# Substitutions in an antibody Fv against a bacterial YCII-related domain-containing protein

Target, a bacterial YCII-related domain-containing protein: MYIIILTYQKDLSEVEKHLEAHRAYLDKHYASGHFIASGAQVPRVGGIILCKAGSRGEVEAIIAQDPFYQHQIATYQVIDFTPTKFSEEFGKVLS

Starting Fv, numbered sequentially along each chain: VH: EVKLQESGGGLVQPGGSLKLSCATSGFTFKYYDMYWVRQTPEKRLEWVAYIEAYSGRAYYPDTVKGRFTISRDNAKNTLYLQMSRLKSEDTAMYYCARGVVLPVFYYWGQGTTVTVSS VL: DIVLTQSPSSLSASLGDTITITCHASQNIYNFLSWYQQKPGNIPKLLIYKASSLNTGVPSRFSGSGSGTGFTLTISSLQPEDIATYYCQQGYNNYITFGGGTKLEIK

A model of the two together, with the target as the first chain:
């Protein structure tokens, strides 16, 4: 499992130009099962995506489809995370 | 073009109820967090409700918590504010607002007036 | 609740002056402070976000500074169209508060 941390790099006007395309990209990857959860950081310096993928290379390919990546709206940090302890409901997400 | 249009304001007695609507167009409504902000006759600005996209989680200041309910209908691109047990202090112009990714009010509607008086 | 204390509550200045308005937060809000302008009879308009970032279309004579608990809006070379009330607003977390406003008049 992967944690993707986005940090905004551009003005609100530039973010506004690409936000709908970014949200549509998120919907696509929720539908494919790659994205488990996402949301804004508190404070709102960026966002977080929980991603289910077979490899880091696959995660990087998924990120490359993001309009925010393509237009340098955000920087991306990827953390490889293997859950070893989790709630029953979260276990259903991992399977 | 982003458009926000409030409606449903009017005169109501203390203790009464009122439901405001905000019709939206020019953007994909379900993708955006939405806000209600009011301006009192003394020109003070007060945030009164916030609803997240997707999750539908709502947030309120203590001044209206338990009396106001924000809701959204993504199929109708419409935001709502249900106001109950209204007080004279709730007299204000009520604005619907939308941000981008920060909790700042980038777009504002023209407002609808609520007057709470005997 | 994060309380914003705005000073002064009203201000009278001459065309061409430079003026400053301050906003003090009751706790650390980092740089998550915004400034709004409301001209008489109009809806509020976003001027500055993240303490110092100018919104698109805002004249460069407007500037913001500060972080943590102390913030300043500066308007240089005052113009007649700057007659307005100015508000600070924080949104550090999911709870939003405004300052009390500063009414600017030009003599």
């Amino acid at each position: 499992m992967y944690i993707i941390i986005l940090t905004y790099q551009k003005d609100l006007s530039e973010v506004e130009k690409h936000l709908e395309a970014h949200r549509a990209y998120l919907d696509k990857h929720y539908a494919s099962g790659h994205f488990i959860a996402s949301g804004a950081q508190v404070p709102r310096v960026g966002g977080i995506i929980l991603c289910k993928a077979g490899s880091r290379g696959e995660v990087e390919a998924i990120i490359a489809q993001d309009p925010f990546y393509q237009h340098q709206i955000a920087t991306y940090q990827v953390i490889d995370f293997t859950p070893t302890k989790f709630s029953e409901e979260f276990g259903k997400v991992l399977s | 073009e982003v458009k926000l249009q409030e409606s449903g304001g009017g005169l109501v007695q203390p203790g009464g109820s009122l439901k405001l609507s905000c019709a939206t167009s020019g953007f994909t409504f379900k993708y955006y967090d939405m806000y209600w902000v009011r301006q009192t006759p003394e020109k003070r600005l007060e945030w009164v409700a916030y609803i997240e996209a997707y999750s539908g989680r709502a947030y309120y200041p203590d001044t209206v918590k338990g009396r106001f309910t924000i809701s959204r209908d993504n199929a109708k691109n419409t935001l709502y504010l249900q106001m109950s047990r209204l007080k004279s202090e709730d007299t204000a112009m009520y604005y619907c607002a939308r941000g981008v990714v920060l909790p700042v009010f980038y777009y504002w509607g023209q407002g609808t007036t609520v007057t709470v008086s005997s | 609740d994060i309380v914003l204390t705005q000073s002064p509550s009203s201000l009278s200045a001459s065309l061409g002056d430079t003026i400053t308005i301050t906003c003090h937060a009751s706790q650390n809000i980092y740089n998550f402070l915004s400034w709004y302008q409301q001209k008489p009879g109009n809806i509020p308009k976003l001027l500055i976000y993240k303490a110092s970032s100018l919104n698109t279309g805002v004249p460069s004579r407007f500037s913001g500074s500060g972080s943590g608990t102390g913030f300043t809006l500066t308007i240089s070379s005052l113009q007649p169209e700057d007659i307005a009330t100015y508000y600070c607003q924080q949104g550090y977390n999911n709870y939003i508060t405004f300052g009390g406003g500063t009414k600017l008049e030009i003599k």

All structures and binding outcomes below were computed rather than measured.

## Heavy Phe27Trp + Thr28Trp

Heavy Phe27Trp + Thr28Trp was predicted to diminish binding sharply relative to the starting Fv, the initial reference. Heavy Trp28 kept the hydrogen bonds to target Glu20 and added packing, while position 27 still only grazed it. Heavy Tyr54 lost its hydrogen bond to target Asp27, but neither tryptophan could be blamed individually.

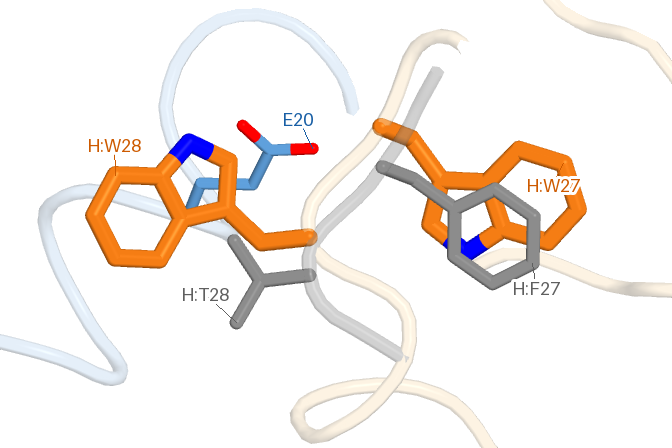
Heavy Phe27Trp + Thr28Trp with target Glu20, showing old side chains in gray, new ones in orange and target residues in blue. Throughout, dashed lines are the polar contacts of just the one model drawn; only those that persist from model to model count as bonds in the text.

## Light Tyr49Gln

Light Tyr49Gln was expected to reduce affinity. The framework tyrosine had rested against target Leu12 and hydrogen-bonded to its backbone. Glutamine kept only the packing, and heavy-chain contacts with target Arg44 thinned, suggesting that the tyrosine helped seat the Fv.

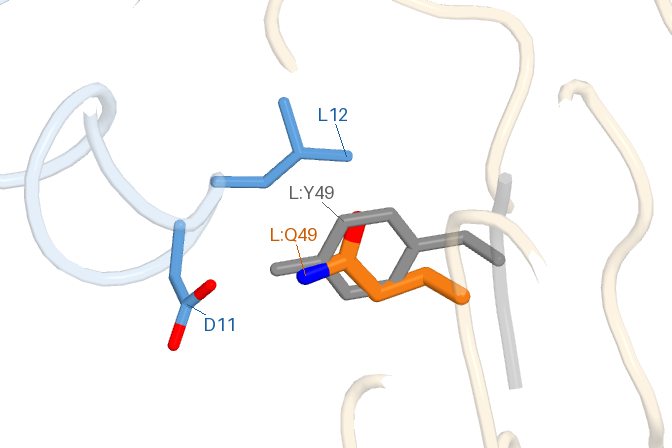
Light Tyr49Gln with target Asp11 and Leu12.

## Heavy Thr28His + Arg98Ile

Heavy Thr28His + Arg98Ile was predicted to be severely damaging. The threonine had hydrogen-bonded to target Glu20, and the arginine had formed a salt bridge with target Glu16. The mutant could not be placed reliably, so lost pairing with this acidic helix remained only a plausible cause.

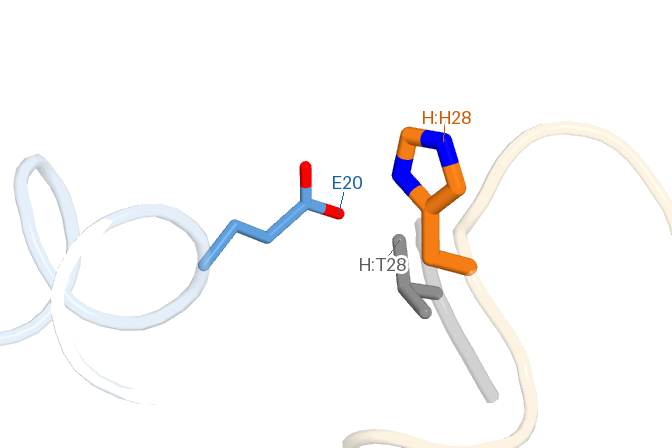
Heavy Thr28His with target Glu20.

## Heavy Tyr31Met + Tyr50Asp

Predicted binding diminished with heavy Tyr31Met + Tyr50Asp. In CDR-H1, methionine preserved packing against target Glu20 and Arg23 but lacked the hydrogen bond to target Asp27. In CDR-H2, aspartate lost the tyrosine's bond to target Arg44. Either loss could have contributed.

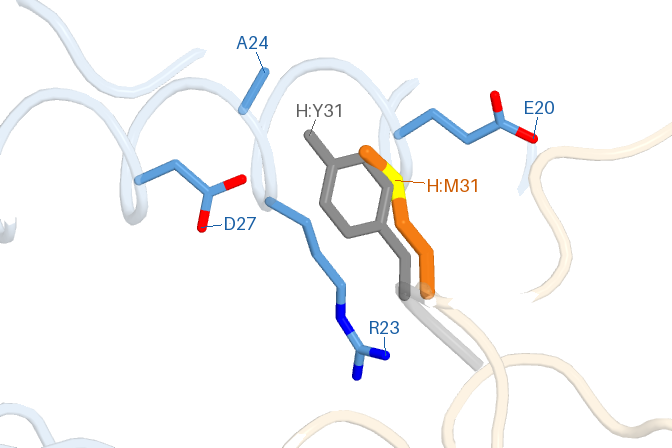
Heavy Tyr31Met with target Glu20, Arg23, Ala24 and Asp27.

## Heavy Leu102Ala

Heavy Leu102Ala was predicted to be damaging. This CDR-H3 leucine had spanned target Leu12 and Arg44, whereas alanine reached only the arginine, from which heavy Pro103 disengaged. Heavy Val104 picked up contact with target Leu12, apparently without making up for the missing bulk.

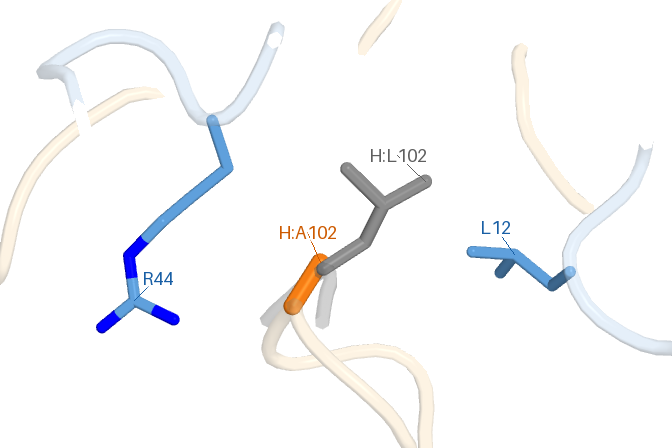
Heavy Leu102Ala with target Leu12 and Arg44.

## Light Tyr30Glu

Light Tyr30Glu was expected to enhance affinity, and the mutant became the reference. The CDR-L1 tyrosine had made no consistent target contact, and glutamate merely brushed target Pro43. No salt bridge appeared, and the contacts did not explain the gain.

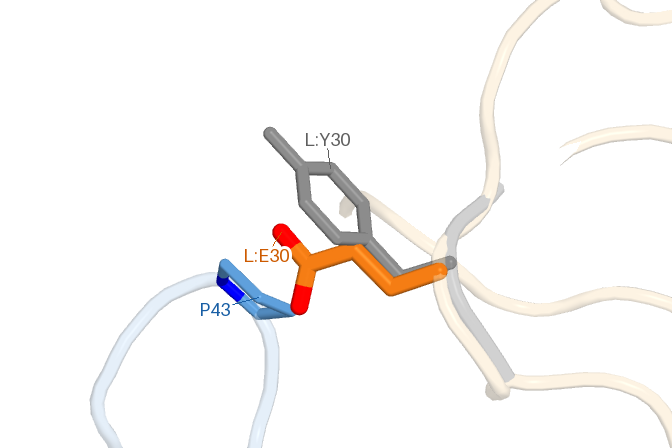
Light Tyr30Glu with target Pro43.

## Heavy Tyr106Arg

Heavy Tyr106Arg was predicted to be tolerated, leaving the reference unchanged. Arginine maintained this CDR-H3 position's packing against target Leu12 and added a salt bridge to target Glu16, which heavy Tyr107 now also packed against. Light Thr56 lost a hydrogen bond to target Ser13. The cost of desolvating the new charge may have offset its pairing.

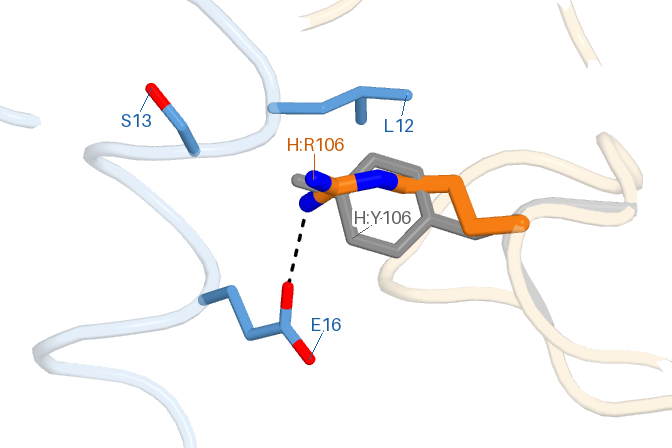
Heavy Tyr106Arg with target Leu12, Ser13 and Glu16.

## Heavy Tyr106Ser

Heavy Tyr106Ser was predicted to boost binding and was carried forward. Serine gave up most of the contact with target Leu12. The changes at heavy Tyr107 and light Thr56 matched those seen with arginine, so they could not alone explain the benefit. A small side chain may have relieved crowding.

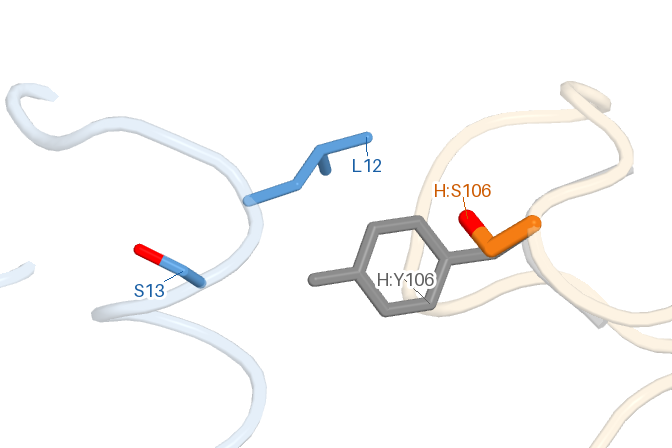
Heavy Tyr106Ser with target Leu12 and Ser13.

## Heavy Ala53Asp + Pro103Leu

Heavy Ala53Asp + Pro103Leu was predicted to be advantageous, and both substitutions entered the reference. Where alanine had lacked a stable partner, the CDR-H2 aspartate formed a salt bridge with target Arg23, which also gained a backbone hydrogen bond with heavy Tyr31. Leucine, like proline, lay against target Arg44. Charge pairing was a plausible contributor, although neither substitution was tested alone.

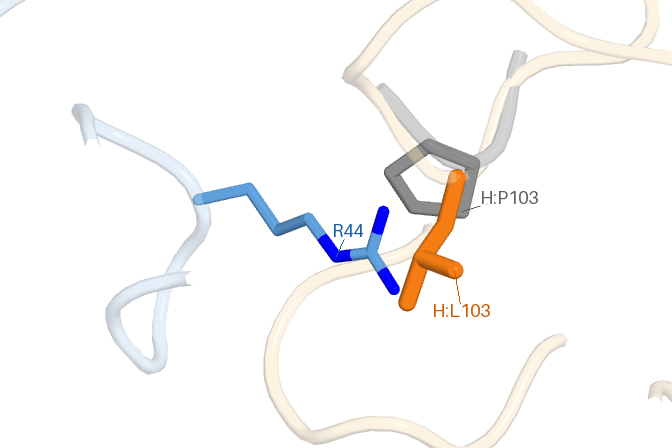
Heavy Pro103Leu with target Arg44.

## Light Phe32Trp

Light Phe32Trp was expected to reduce affinity greatly. Both rings covered target Pro43, Arg44 and Val45 from CDR-L1. However, heavy Val100 lost its packing against target Val15, as did heavy Leu102 against target Arg44, suggesting that the larger indole displaced CDR-H3.

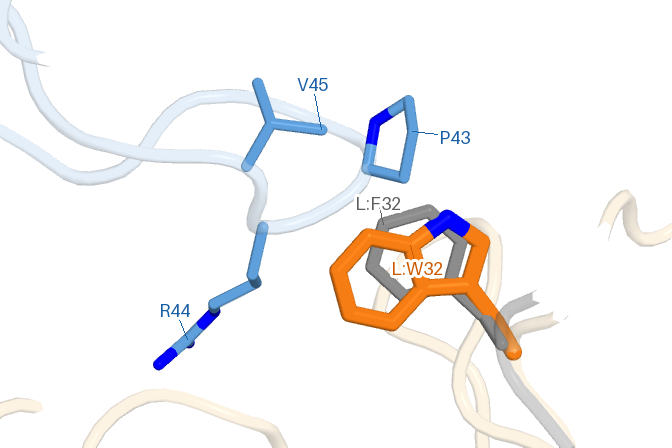
Light Phe32Trp with target Pro43, Arg44 and Val45.

## Heavy Leu103Val

With heavy Leu103Val, predicted binding diminished steeply. Valine still met target Arg44, but heavy Val100, Val101 and Tyr107 lost packing against target Val15, Leu19 and Glu16, respectively. Its β-branching, absent from both leucine and proline, may have reshaped the loop.

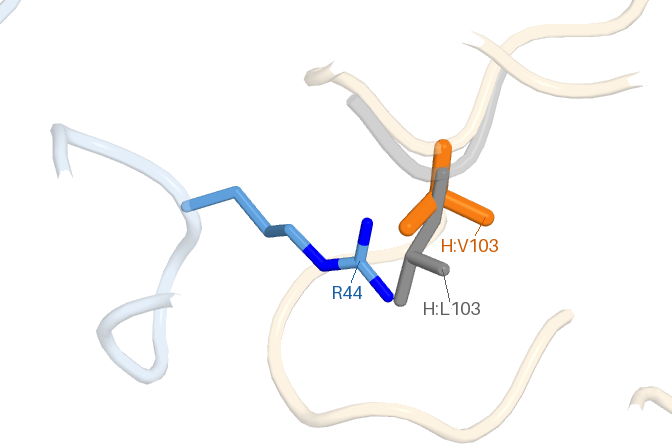
Heavy Leu103Val with target Arg44.

## Light Thr56Ala

Light Thr56Ala was predicted to be neutral and was not kept. Either residue in CDR-L2 only skimmed target Ser13, so the threonine hydroxyl probably contributed little in this reference.

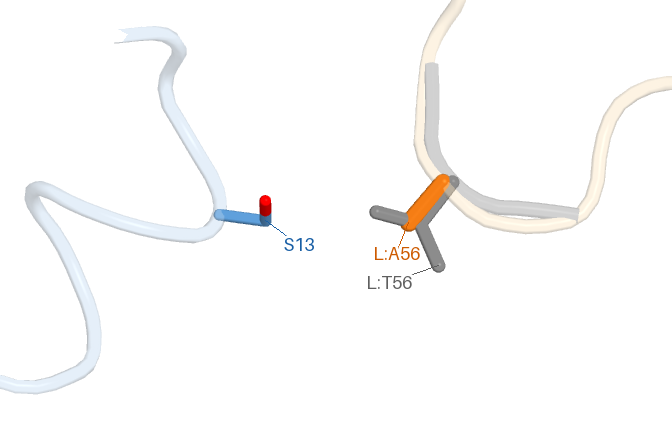
Light Thr56Ala with target Ser13.

## Light Phe32Tyr

Light Phe32Tyr left expected affinity about level, and phenylalanine stayed. Tyrosine held target Pro43 and Arg44, though not Val45. CDR-H3 kept its contacts, consistent with room for a single ring at this position.

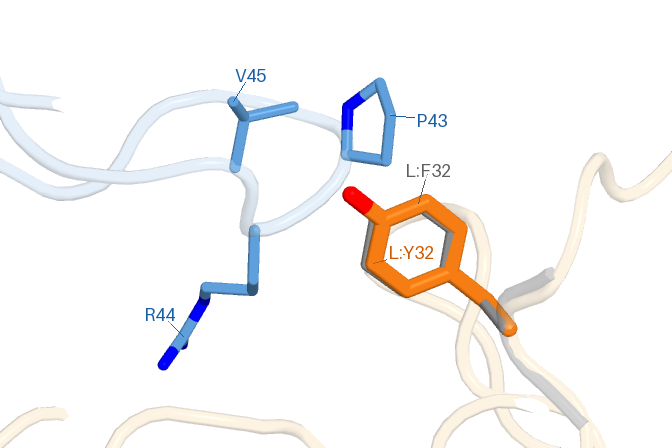
Light Phe32Tyr with target Pro43, Arg44 and Val45.

## Heavy Tyr31Glu

Heavy Tyr31Glu was predicted to be highly damaging. The tyrosine had engaged target Glu20, Arg23 and Asp27, and no trustworthy binding arrangement emerged for the mutant. Glutamate removed the aromatic surface and may have been repelled by those two acidic residues.

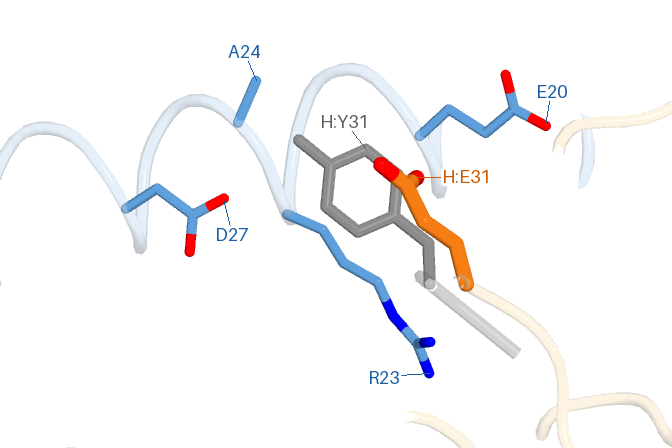
Heavy Tyr31Glu with target Glu20, Arg23, Ala24 and Asp27.

## Heavy Asp33Glu + Val101Met

Reduced affinity was expected for heavy Asp33Glu + Val101Met. Glutamate preserved the CDR-H1 salt bridge to target Arg44. Methionine retained valine's contacts with target Tyr8, Val15 and Leu19 and reached Phe68, but lost the backbone hydrogen bond to Arg44. Heavy Val100 and Leu102 also shed contacts, so the extra reach may have disturbed CDR-H3, though the two substitutions were not separated.

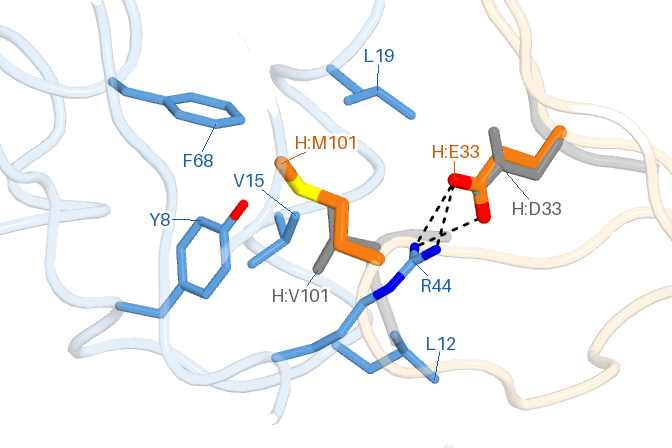
Heavy Asp33Glu + Val101Met with target Tyr8, Leu12, Val15, Leu19, Arg44 and Phe68.

## Light Glu30Gly

Light Glu30Gly was predicted to be tolerated without benefit, so glutamate remained. Glycine dropped the faint contact with target Pro43. This suggested that the earlier gain had come from removing tyrosine more than from adding a charge.

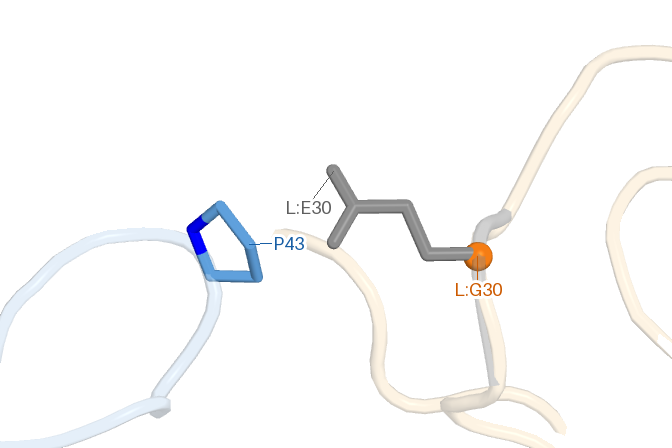
Light Glu30Gly with target Pro43.

## Heavy Tyr32Trp + light Asn94Ile

Heavy Tyr32Trp + light Asn94Ile was predicted to diminish binding markedly. Tryptophan kept the CDR-H1 contacts with target Leu19 and Glu20 and added Glu16, while the CDR-L3 residue shifted its glancing contact from target Val42 to Arg44. Despite gains elsewhere, heavy Val100, Val101 and Leu102 all lost interactions. Crowding by the indole was possible, but its effect was not isolated.

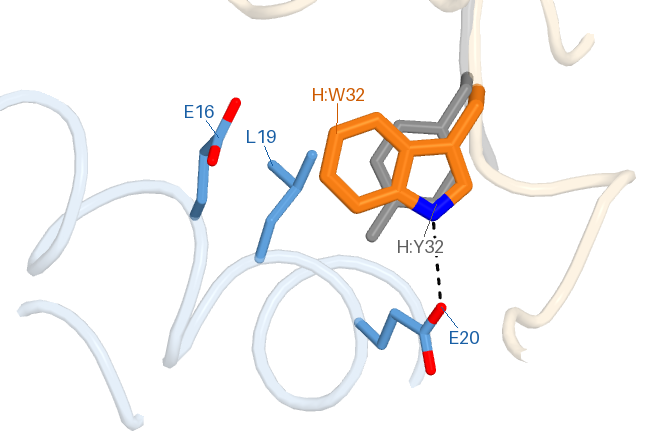
Heavy Tyr32Trp with target Glu16, Leu19 and Glu20.

## Light Tyr49Arg

A large reduction in affinity was expected for light Tyr49Arg. Arginine formed a salt bridge with target Asp11 and still lay against Leu12 but, like glutamine, lost the hydrogen bond to its backbone. CDR-H3 also gave up interactions with target Val15, Glu16 and Leu19, which probably outweighed the new charge pair.

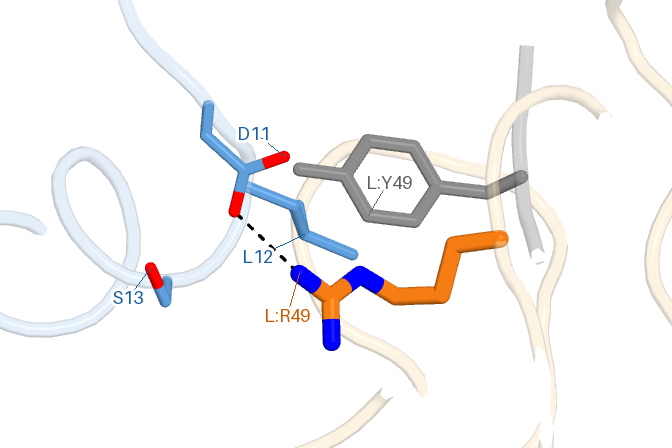
Light Tyr49Arg with target Asp11, Leu12 and Ser13.

## Heavy Ala53Asp + Pro103Leu + Tyr106Ser with light Tyr30Glu

The best design carried these four substitutions and was predicted to bind far better than the starting Fv.

Final sequence: VH: EVKLQESGGGLVQPGGSLKLSCATSGFTFKYYDMYWVRQTPEKRLEWVAYIEDYSGRAYYPDTVKGRFTISRDNAKNTLYLQMSRLKSEDTAMYYCARGVVLLVFSYWGQGTTVTVSS VL: DIVLTQSPSSLSASLGDTITITCHASQNIENFLSWYQQKPGNIPKLLIYKASSLNTGVPSRFSGSGSGTGFTLTISSLQPEDIATYYCQQGYNNYITFGGGTKLEIK

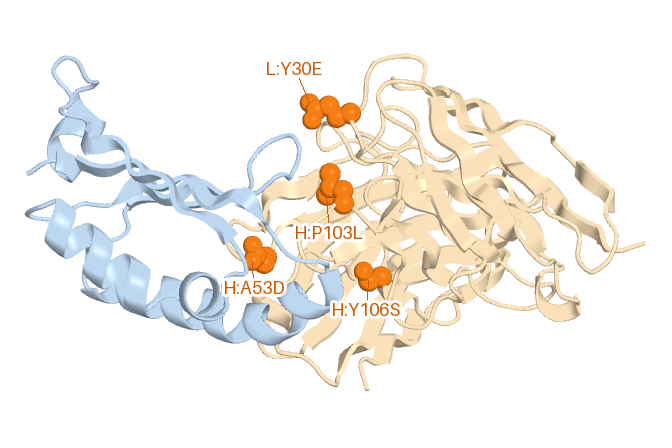
The final complex, with the target in pale blue, the Fv in pale orange and side chains differing from the start as orange spheres.

## What the predictions favored

The predictions favored an aliphatic CDR-H3 core: heavy Val100, Val101 and Leu102 over target Tyr8, Leu12, Val15 and Leu19, with heavy Leu103 against target Arg44. Complementary charges surrounded it, with heavy Asp33, Asp53 and Arg98 paired to target Arg44, Arg23 and Glu16, respectively.

Hydroxyl-bearing residues lined the target's acidic positions: heavy Thr28 and Tyr32 at target Glu20, heavy Tyr31 at target Asp27, and heavy Tyr107 at target Glu16. Tyrosine was preferred at light 49, where it bonded to the backbone of target Leu12, and a single aromatic ring at light 32 suited the loop around target Pro43. Heavy 106 fared best with a small serine, and light 30 with glutamate or glycine.

The predictions disfavored tryptophan beside the core, alanine at heavy 102, valine at heavy 103 and glutamate at heavy 31. Added contacts, even a salt bridge, did not improve predicted binding when CDR-H3 lost its fit.